# An antibody Fv against NAD(P)H-quinone oxidoreductase subunit I

Target, NAD(P)H-quinone oxidoreductase subunit I: MGVVKIDEERCKGCGLCVRACPKKIVQISKSRLNTKGYHSAEVVNMEECIACAACARTCPDMAIEIEK

Starting Fv: VH: QVQLVQSGAEVKKPGASVKVSCKASGYTSNRDVSSWVRQAPGQGIEWMGWIIHRGGVANYAQKVQGRVTMTTDRSTSTAYMDLRSLRSDDTAVYYCARDLYSEGSGGYHYYYMAVWGQGTTVTVSS VL: DVVMTQSPLSLPVTLGQPASISCRSSQSLEDDTGYTYLNWFQQRPGQSPRRLIYKVSERASGVPDRFSGSGSGTDFTLKISRVEAEDVGFYYCMQNLEGTDTFGGGTKVEIK

The predicted pose of the binder on its target:
Amino acid sequence: MGVVKIDEERCKGCGLCVRACPKKIVQISKSRLNTKGYHSAEVVNMEECIACAACARTCPDMAIEIEK
Amino acid sequence: QVQLVQSGAEVKKPGASVKVSCKASGYTSNRDVSSWVRQAPGQGIEWMGWIIHRGGVANYAQKVQGRVTMTTDRSTSTAYMDLRSLRSDDTAVYYCARDLYSEGSGGYHYYYMAVWGQGTTVTVSS
Amino acid sequence: DVVMTQSPLSLPVTLGQPASISCRSSQSLEDDTGYTYLNWFQQRPGQSPRRLIYKVSERASGVPDRFSGSGSGTDFTLKISRVEAEDVGFYYCMQNLEGTDTFGGGTKVEIK
């Protein structure tokens, strides 16, 4: 089981992590904006994370870490 | 303007493999996603899969799972689709498509399958 | 997999008259956030497909306003308000809800 850490301020909300997640637990926030005006990625149902790191590997903004 | 140019037509025997290339020109992105579809003669469009270029994360249609591998070369902005163990019913035109992105206030928007290659005819016959 | 069913399979139309194509999905194409993952593609004779409509009703860049999409849930419609000769070809709906894409079987539009 893993913990996904998303640096809200680095994320530009491109959605690649959403497509990459095999458990479909990543989404782009509709309501929150970071200080740069982007809707950042967030995880729903963190308990379903399998620590595969696909989201981190695809992130061009280097905003995602997987914690063991 | 983004253009996708695919490799040329191929004639193969059953049991062989084919690798189709799809190169983008006029634009590259660190957020590229390529999709592959095929269209058998007189038939509709069948999705084969997509690949996110960064990190190489791919998802394949169940019908071709195990026989297909999608890869990319990010330095040339080229996507590849390798189909193995060819059968006569793999005869089709193979198309690549690539998403377009626009950056606006509040993030990026993906325009799914916005640009298409010209198609690559693969004929599998004895 | 989500099954996409189009009707009719063939649609002969008179120039200048409207055309309507139906698409039904085997499950709702709406996600938990309200987005609906329904697209329409056009393939003219001898050409690659091109995207006409995304998110049910949004026209892609360069698509004439005689094309419109509507629908919700599992039932969707593509309309051409006044068919022109250049509109001949095949039309496909497509869903991309869950990372696996499925195309409808296609509808051939031809001038009678």

The site combines a largely nonpolar patch (Cys14, Leu16, Ala20, Ala54, Thr58, Pro60) with charged residues, including Arg19, Lys24, Lys30 and Asp61. VH covers the patch and surrounds Arg19, while VL reaches the two lysines.

Antibody residues are marked VH or VL and numbered sequentially along each chain; unmarked residues are the target's. Nothing here is measured: structures and outcomes alike are computed predictions. Each mutant is built from and compared with the reference, the best design so far.

## VH R54M/V57F/G107F

VH Arg54 hydrogen-bonds to the Cys59 backbone, VH Val57 lies against Ala20, Ala54 and Thr58, and VH Gly107 grazes Tyr38. These substitutions make for a far worse predicted binder. No reliable complex emerges; the added rings may crowd the interface.

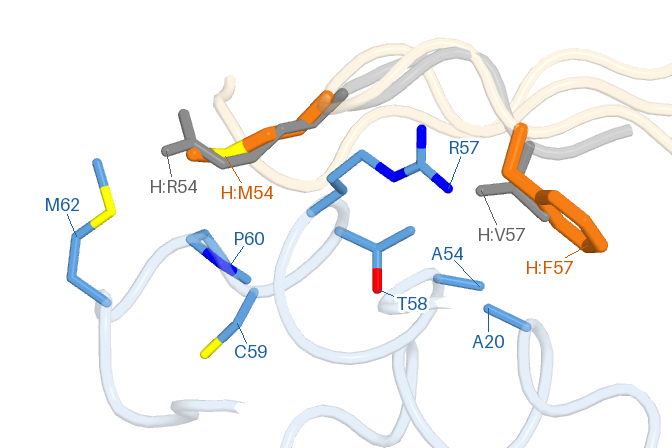
VH R54M/V57F near Ala20, Thr58 and Pro60, with old side chains gray, new ones orange and target residues blue. Each close-up shows one of several predicted models, with close polar atoms joined by dashes; the text counts only contacts that most of the models share.

## VH V57G/S105G and VL Y35W

Of the replaced residues, only VH Val57 steadily touches the target. The variant is predicted to be strongly affinity-reducing. Its placement is uncertain, perhaps because glycine leaves Ala20 and Ala54 uncovered.

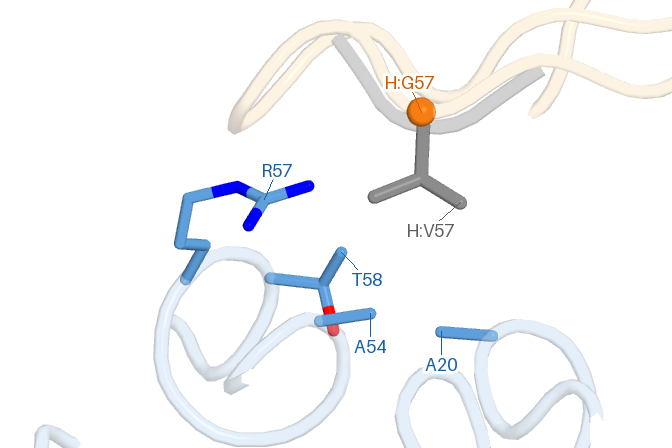
VH V57G, overlaid on the reference pose, near Ala20, Ala54 and Thr58.

## VH N30S/I52V/Y108M

VH Asn30 meets Pro60, VH Ile52 covers Leu16, Ala20 and Thr58, and VH Tyr108 contacts Lys12 and Cys14. Predicted binding drops sharply, without a dependable pose. Reduced packing is a plausible cause.

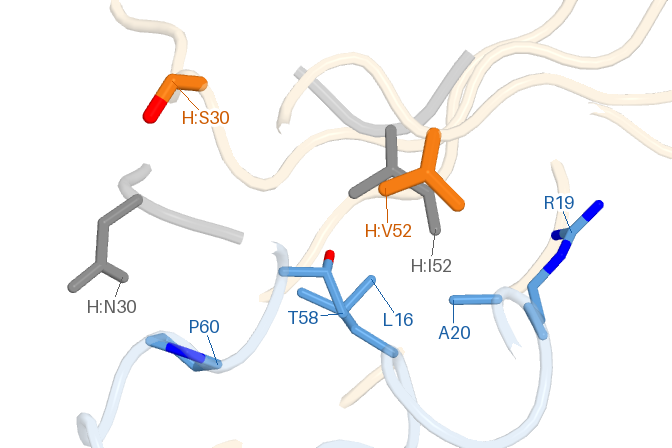
VH N30S/I52V near Leu16, Ala20 and Pro60.

## VH R31Q/V33L/V57P

VH Arg31 forms a salt bridge with Asp61, VH Val33 touches Arg19, and VH Val57 covers the alanines. Replacing them gives a far worse modelled binder with no settled orientation. Glutamine cannot keep the salt bridge, and proline may distort CDR-H2.

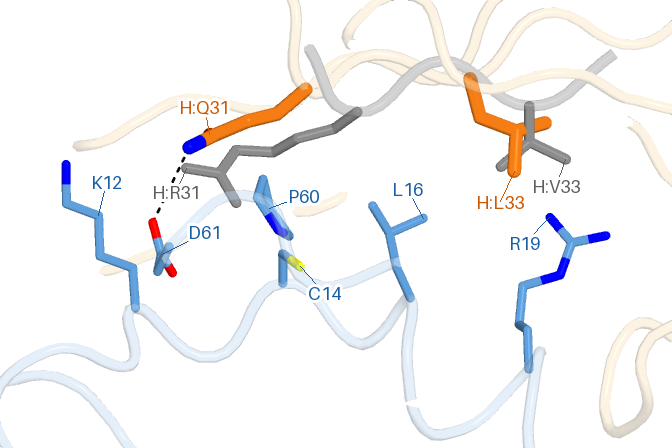
VH R31Q/V33L near Arg19 and Asp61.

## VH I52S/V57I/Y108E

VH Ile52 and VH Val57 share Ala20 and Thr58, while VH Tyr108 rests on Cys14. The change greatly reduces computed affinity and leaves the pose unresolved. Serine and glutamate probably suit these nonpolar contacts poorly.

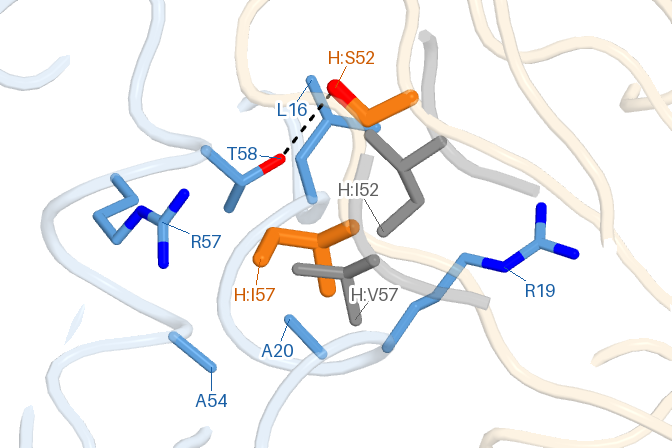
VH I52S/V57I near Leu16, Ala20 and Thr58.

## VH G55L/G106R/Y110L

VH Gly55 skims Arg57, VH Gly106 makes backbone hydrogen bonds with Gly37 and His39, and VH Tyr110 bonds to the Cys14 backbone. Expected binding falls steeply. The Fv docks differently, with VH Leu55 on Glu65 and VH Leu110 on Thr58, suggesting that the lost bonds help orient it.

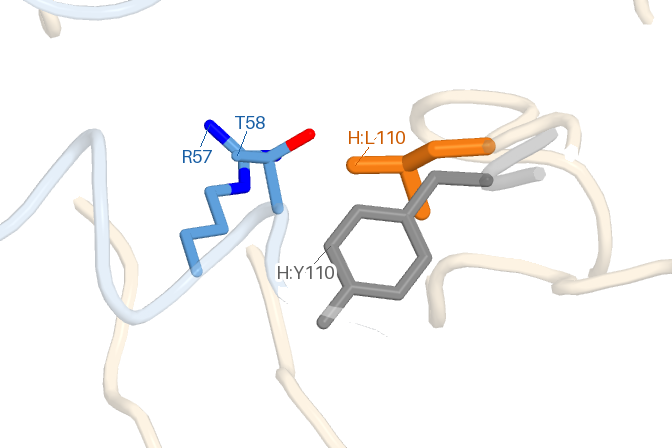
VH Y110L near Arg57 and Thr58, with the reference overlaid on the mutant's pose.

## VH R31Y/R54G and VL G34E

Both VH arginines contact Pro60, and VL Gly34 brushes Lys30. The substitutions yield a much poorer predicted binder that cannot be placed reliably. Losing the arginines may release the loop spanning Cys59 to Asp61.

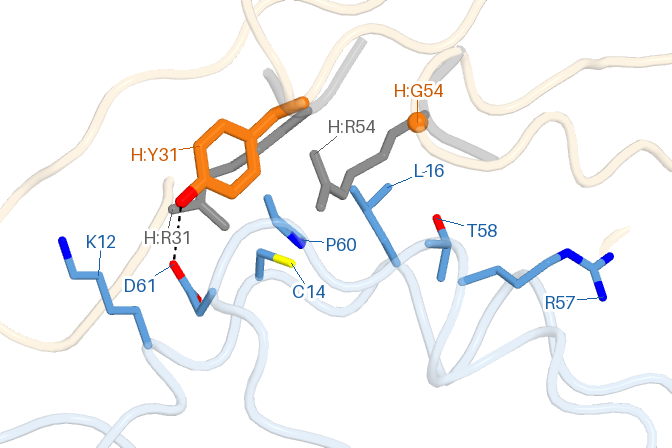
VH R31Y/R54G near Thr58, Pro60 and Asp61.

## VH R54Y/G107V/Y108L

VH Arg54 lies along Thr58 to Pro60, while VH Gly107 and VH Tyr108 adjoin Lys12. This mutant is modelled as severely affinity-reducing. With no trustworthy pose, contacts cannot explain why.

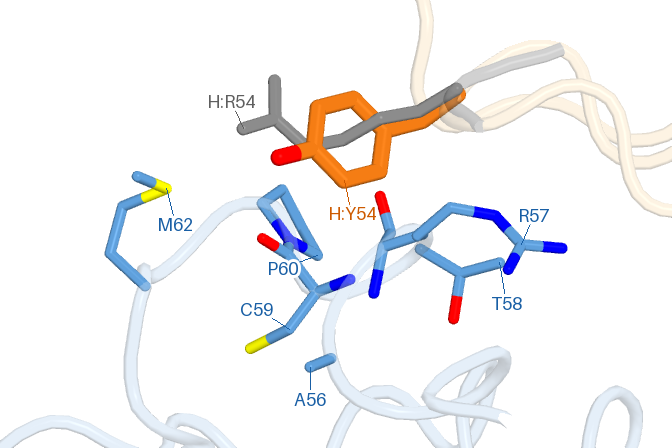
VH R54Y, overlaid on the reference pose, near Thr58, Pro60 and Met62.

## VH W50Y/V57Y/Y110F

VH Trp50 flanks Arg19, VH Val57 covers the alanines, and VH Tyr110 bonds to Cys14. Computed binding drops heavily, and the geometry is uncertain. The missing hydroxyl at VH 110 or added bulk at VH 57 could contribute.

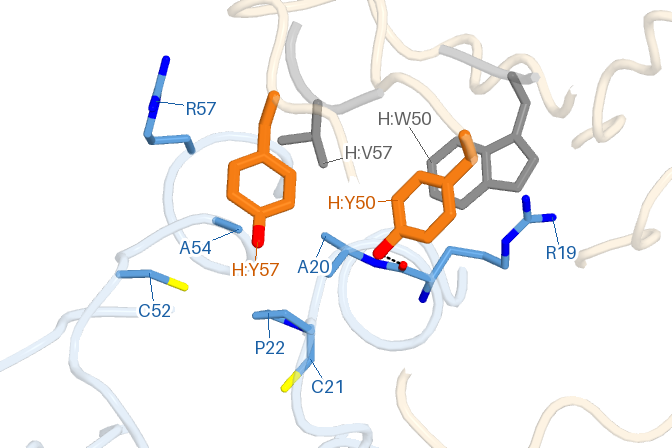
VH W50Y/V57Y near Arg19, Ala20 and Ala54.

## VH R54K and VL T33V/Y35G

VH Arg54 bonds to Cys59 and VL Thr33 holds Lys30; VL Tyr35 has no steady partner. These substitutions make for a far weaker predicted binder, lacking a defined pose. Keeping the charge at VH 54 seems insufficient in this combination.

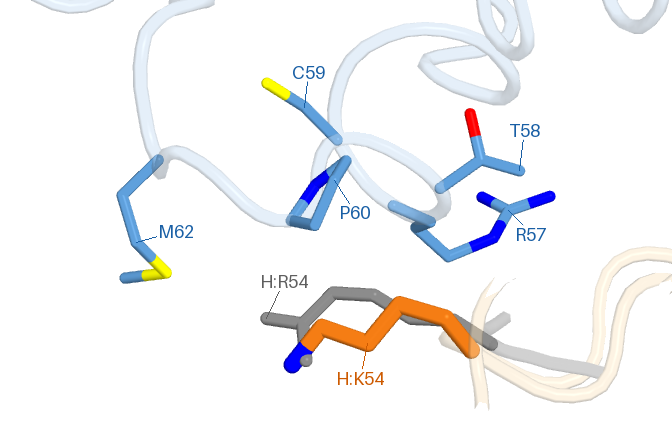
VH R54K near Thr58, Cys59 and Pro60.

## VH R54F and VL T33N/G99T

In the reference, still the starting Fv, VH Arg54 contacts Thr58 to Pro60, VL Thr33 holds Lys30, and VL Gly99 has no lasting contact. The variant is predicted to be affinity-enhancing and becomes the reference.

VH Phe54 extends its packing to Met62, and its backbone hydrogen-bonds to Thr58. VL Asn33 keeps Lys30 and adds a bond to the Ile28 backbone, while VL Thr99 makes only glancing contacts. A nonpolar ring plausibly suits proline and methionine, but no substitution can be credited alone, particularly as the similar tyrosine fares badly in other company.

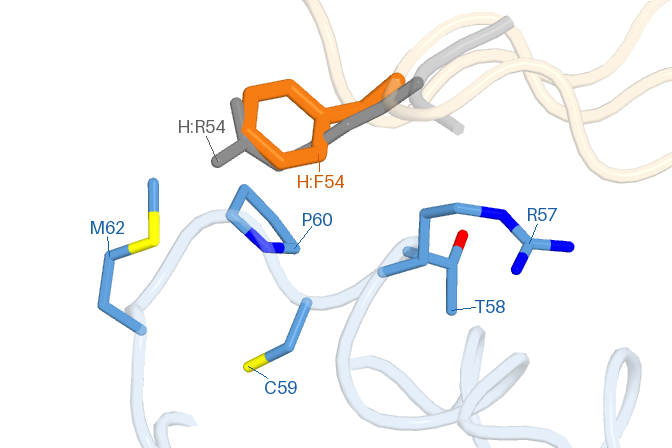
VH R54F near Thr58, Pro60 and Met62.

## VH R31T/V57R/Y110H

VH Arg31 pairs with Asp61, VH Val57 covers the alanines, and VH Tyr110 rests on Cys14. Predicted binding drops sharply. VH Thr31 loses Pro60 and Asp61, and VH His110 merely grazes Arg19. VH Arg57 bonds to the Ala20 backbone but approaches the target's Arg57, probably adding repulsion.

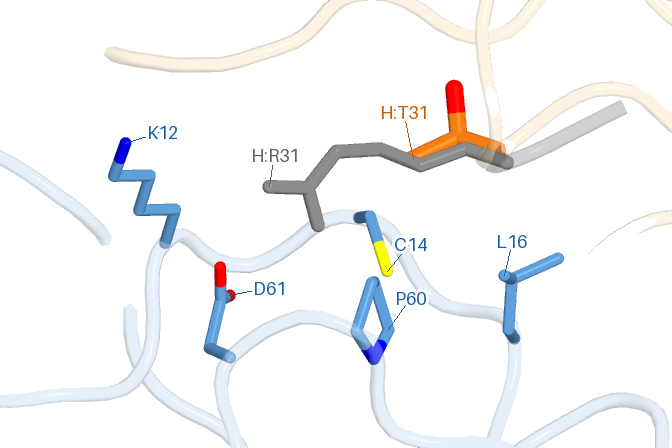
VH R31T near Cys14, Leu16 and Asp61.

## VH R31Q/S35V/Y108N

VH Arg31 bridges to Asp61, VH Ser35 skims Arg19, and VH Tyr108 contacts Lys12 and Cys14. The result is a worse modelled binder. VH Gln31 retains packing without the salt bridge, and VH Asn108 bonds to the Lys12 backbone but leaves Cys14. A new salt bridge between VL Asp101 and Arg19 apparently fails to compensate.

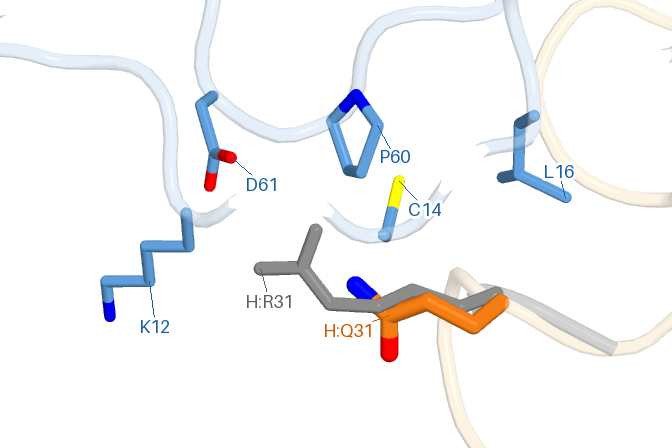
VH R31Q near Leu16, Pro60 and Asp61.

## VH R31Q/G55W and VL N33M

VH Arg31 pairs with Asp61, VH Gly55 brushes Arg57, and VL Asn33 bonds to Ile28 and Lys30. The change is expected to be strongly affinity-reducing. No convincing complex forms, possibly reflecting lost polar contacts on both chains.

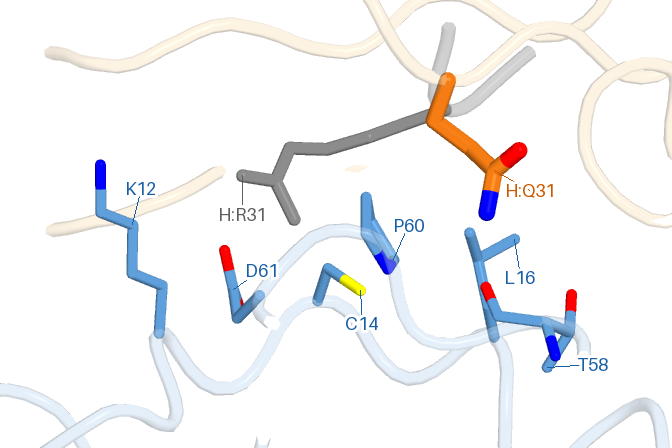
VH R31Q, overlaid on the reference pose, near Pro60 and Asp61.

## VH G106S and VL D32S/N96Y

None of the replaced residues steadily contacts the target in the current reference. Computed binding rises, and this mutant becomes the reference. VL Ser32 gains a hydrogen bond to Gln27, a possible explanation, although the other two residues, still without steady partners, may act indirectly.

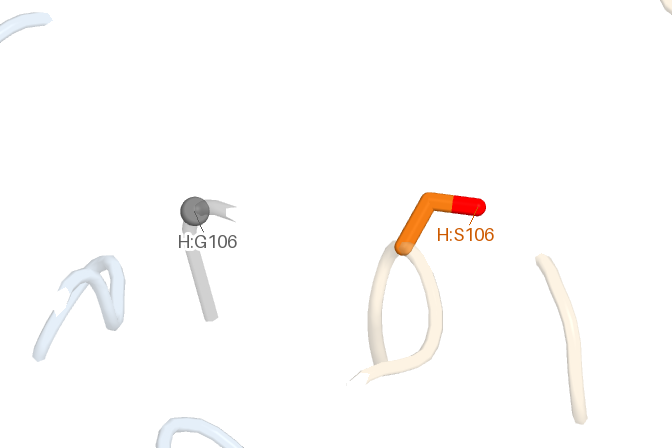
VH G106S, with the reference overlaid on the mutant's pose and no target residue close enough to draw.

## VH N30D/S106G and VL L97Y

VH Asn30 grazes Pro60, VH Ser106 has no steady partner, and the VL Leu97 backbone bonds to Lys24. The substitutions make for an essentially unchanged predicted binder, so the reference stays. VL Tyr97 adds packing against Lys24, perhaps offset by Arg19 losing contact with VH Val33 and VH Asp99.

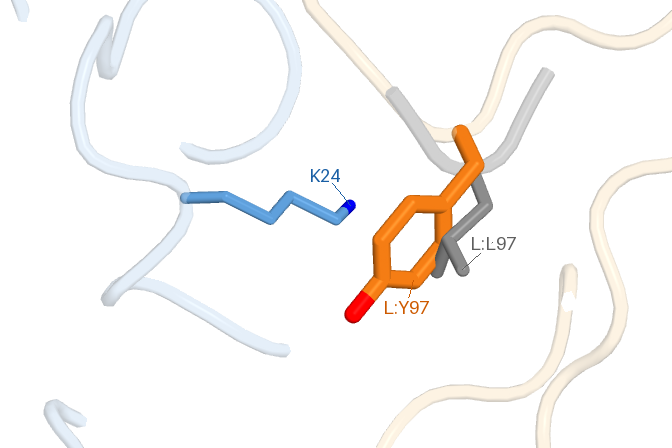
VL L97Y beside Lys24.

## VH I52F and VL D31N/T99V

VH Ile52 covers Leu16, Ala20 and Thr58, VL Asp31 has no steady partner, and VL Thr99 skims Lys24. The variant greatly reduces predicted affinity. VH Phe52 additionally reaches Arg19, but VH Phe54 loses its bond to Thr58 and VL Tyr35 leaves Lys30. The larger side chain may unseat the Fv.

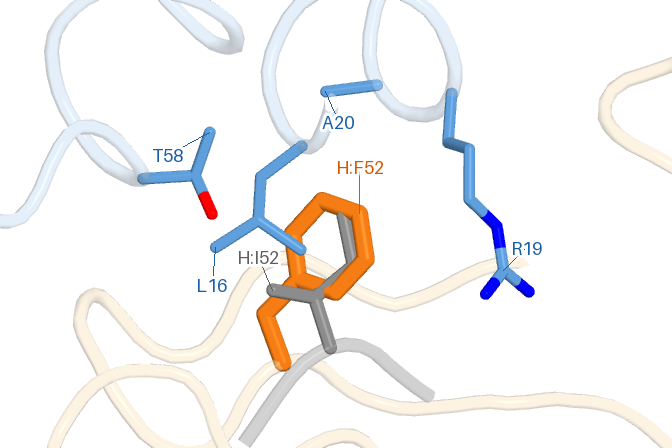
VH I52F near Leu16, Arg19, Ala20 and Thr58.

## VH Y111R and VL D31F/Y37P

VL Tyr37 brushes Val18; the other two residues lack steady contacts. Modelled binding falls steeply. VL Phe31 settles against Val18, but VH Tyr112 loses its bond to Arg19, VL Asn33 its bond to Gln27, and VL Tyr35 its contact with Lys30. The replaced tyrosines may support the binding loops.

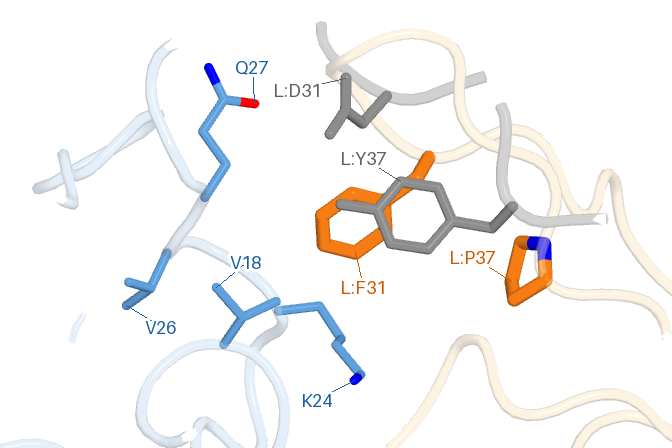
VL D31F/Y37P near Val18, Lys24 and Gln27.

## What the target favors

The best predicted design carries VH R54F/G106S and VL D32S/T33N/N96Y/G99T: VH: QVQLVQSGAEVKKPGASVKVSCKASGYTSNRDVSSWVRQAPGQGIEWMGWIIHFGGVANYAQKVQGRVTMTTDRSTSTAYMDLRSLRSDDTAVYYCARDLYSEGSSGYHYYYMAVWGQGTTVTVSS VL: DVVMTQSPLSLPVTLGQPASISCRSSQSLEDSNGYTYLNWFQQRPGQSPRRLIYKVSERASGVPDRFSGSGSGTDFTLKISRVEAEDVGFYYCMQYLETTDTFGGGTKVEIK

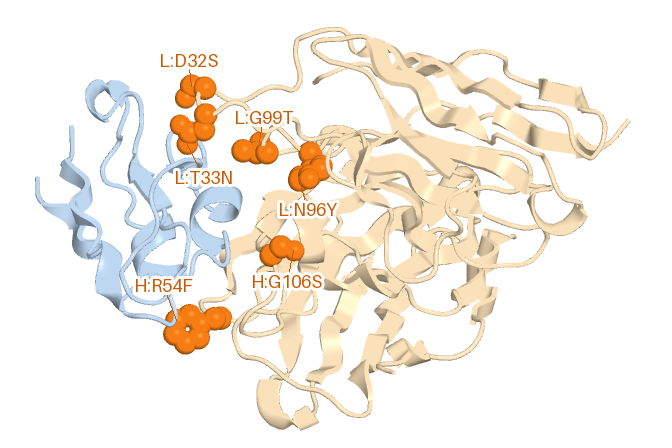
The final complex, with the target pale blue, the binder pale orange and side chains that differ from the start as orange spheres.

Because substitutions always come in groups, preferences at single positions remain inferences. Over the nonpolar patch, the predictions favor compact aliphatic residues, VH Ile52 and VH Val57, with the ring of VH Phe54 against Pro60 and Met62. They favor complementary charges in VH Arg31 for Asp61 and VH Asp99 for Arg19, the latter arginine flanked by aromatic VH Trp50, VH Tyr108 and VH Tyr112. Small, neutral polar residues, VL Ser32 and VL Asn33, suit Gln27 and the Ile28 backbone.

Every mutant altering VH 31, 52, 57, 108 or 110 is predicted to bind worse, as is every one enlarging the glycines at VH 55 or 107. The predictions therefore favor preserving this core, avoiding positive charge beside the target's Arg57, and adding contacts at the edges.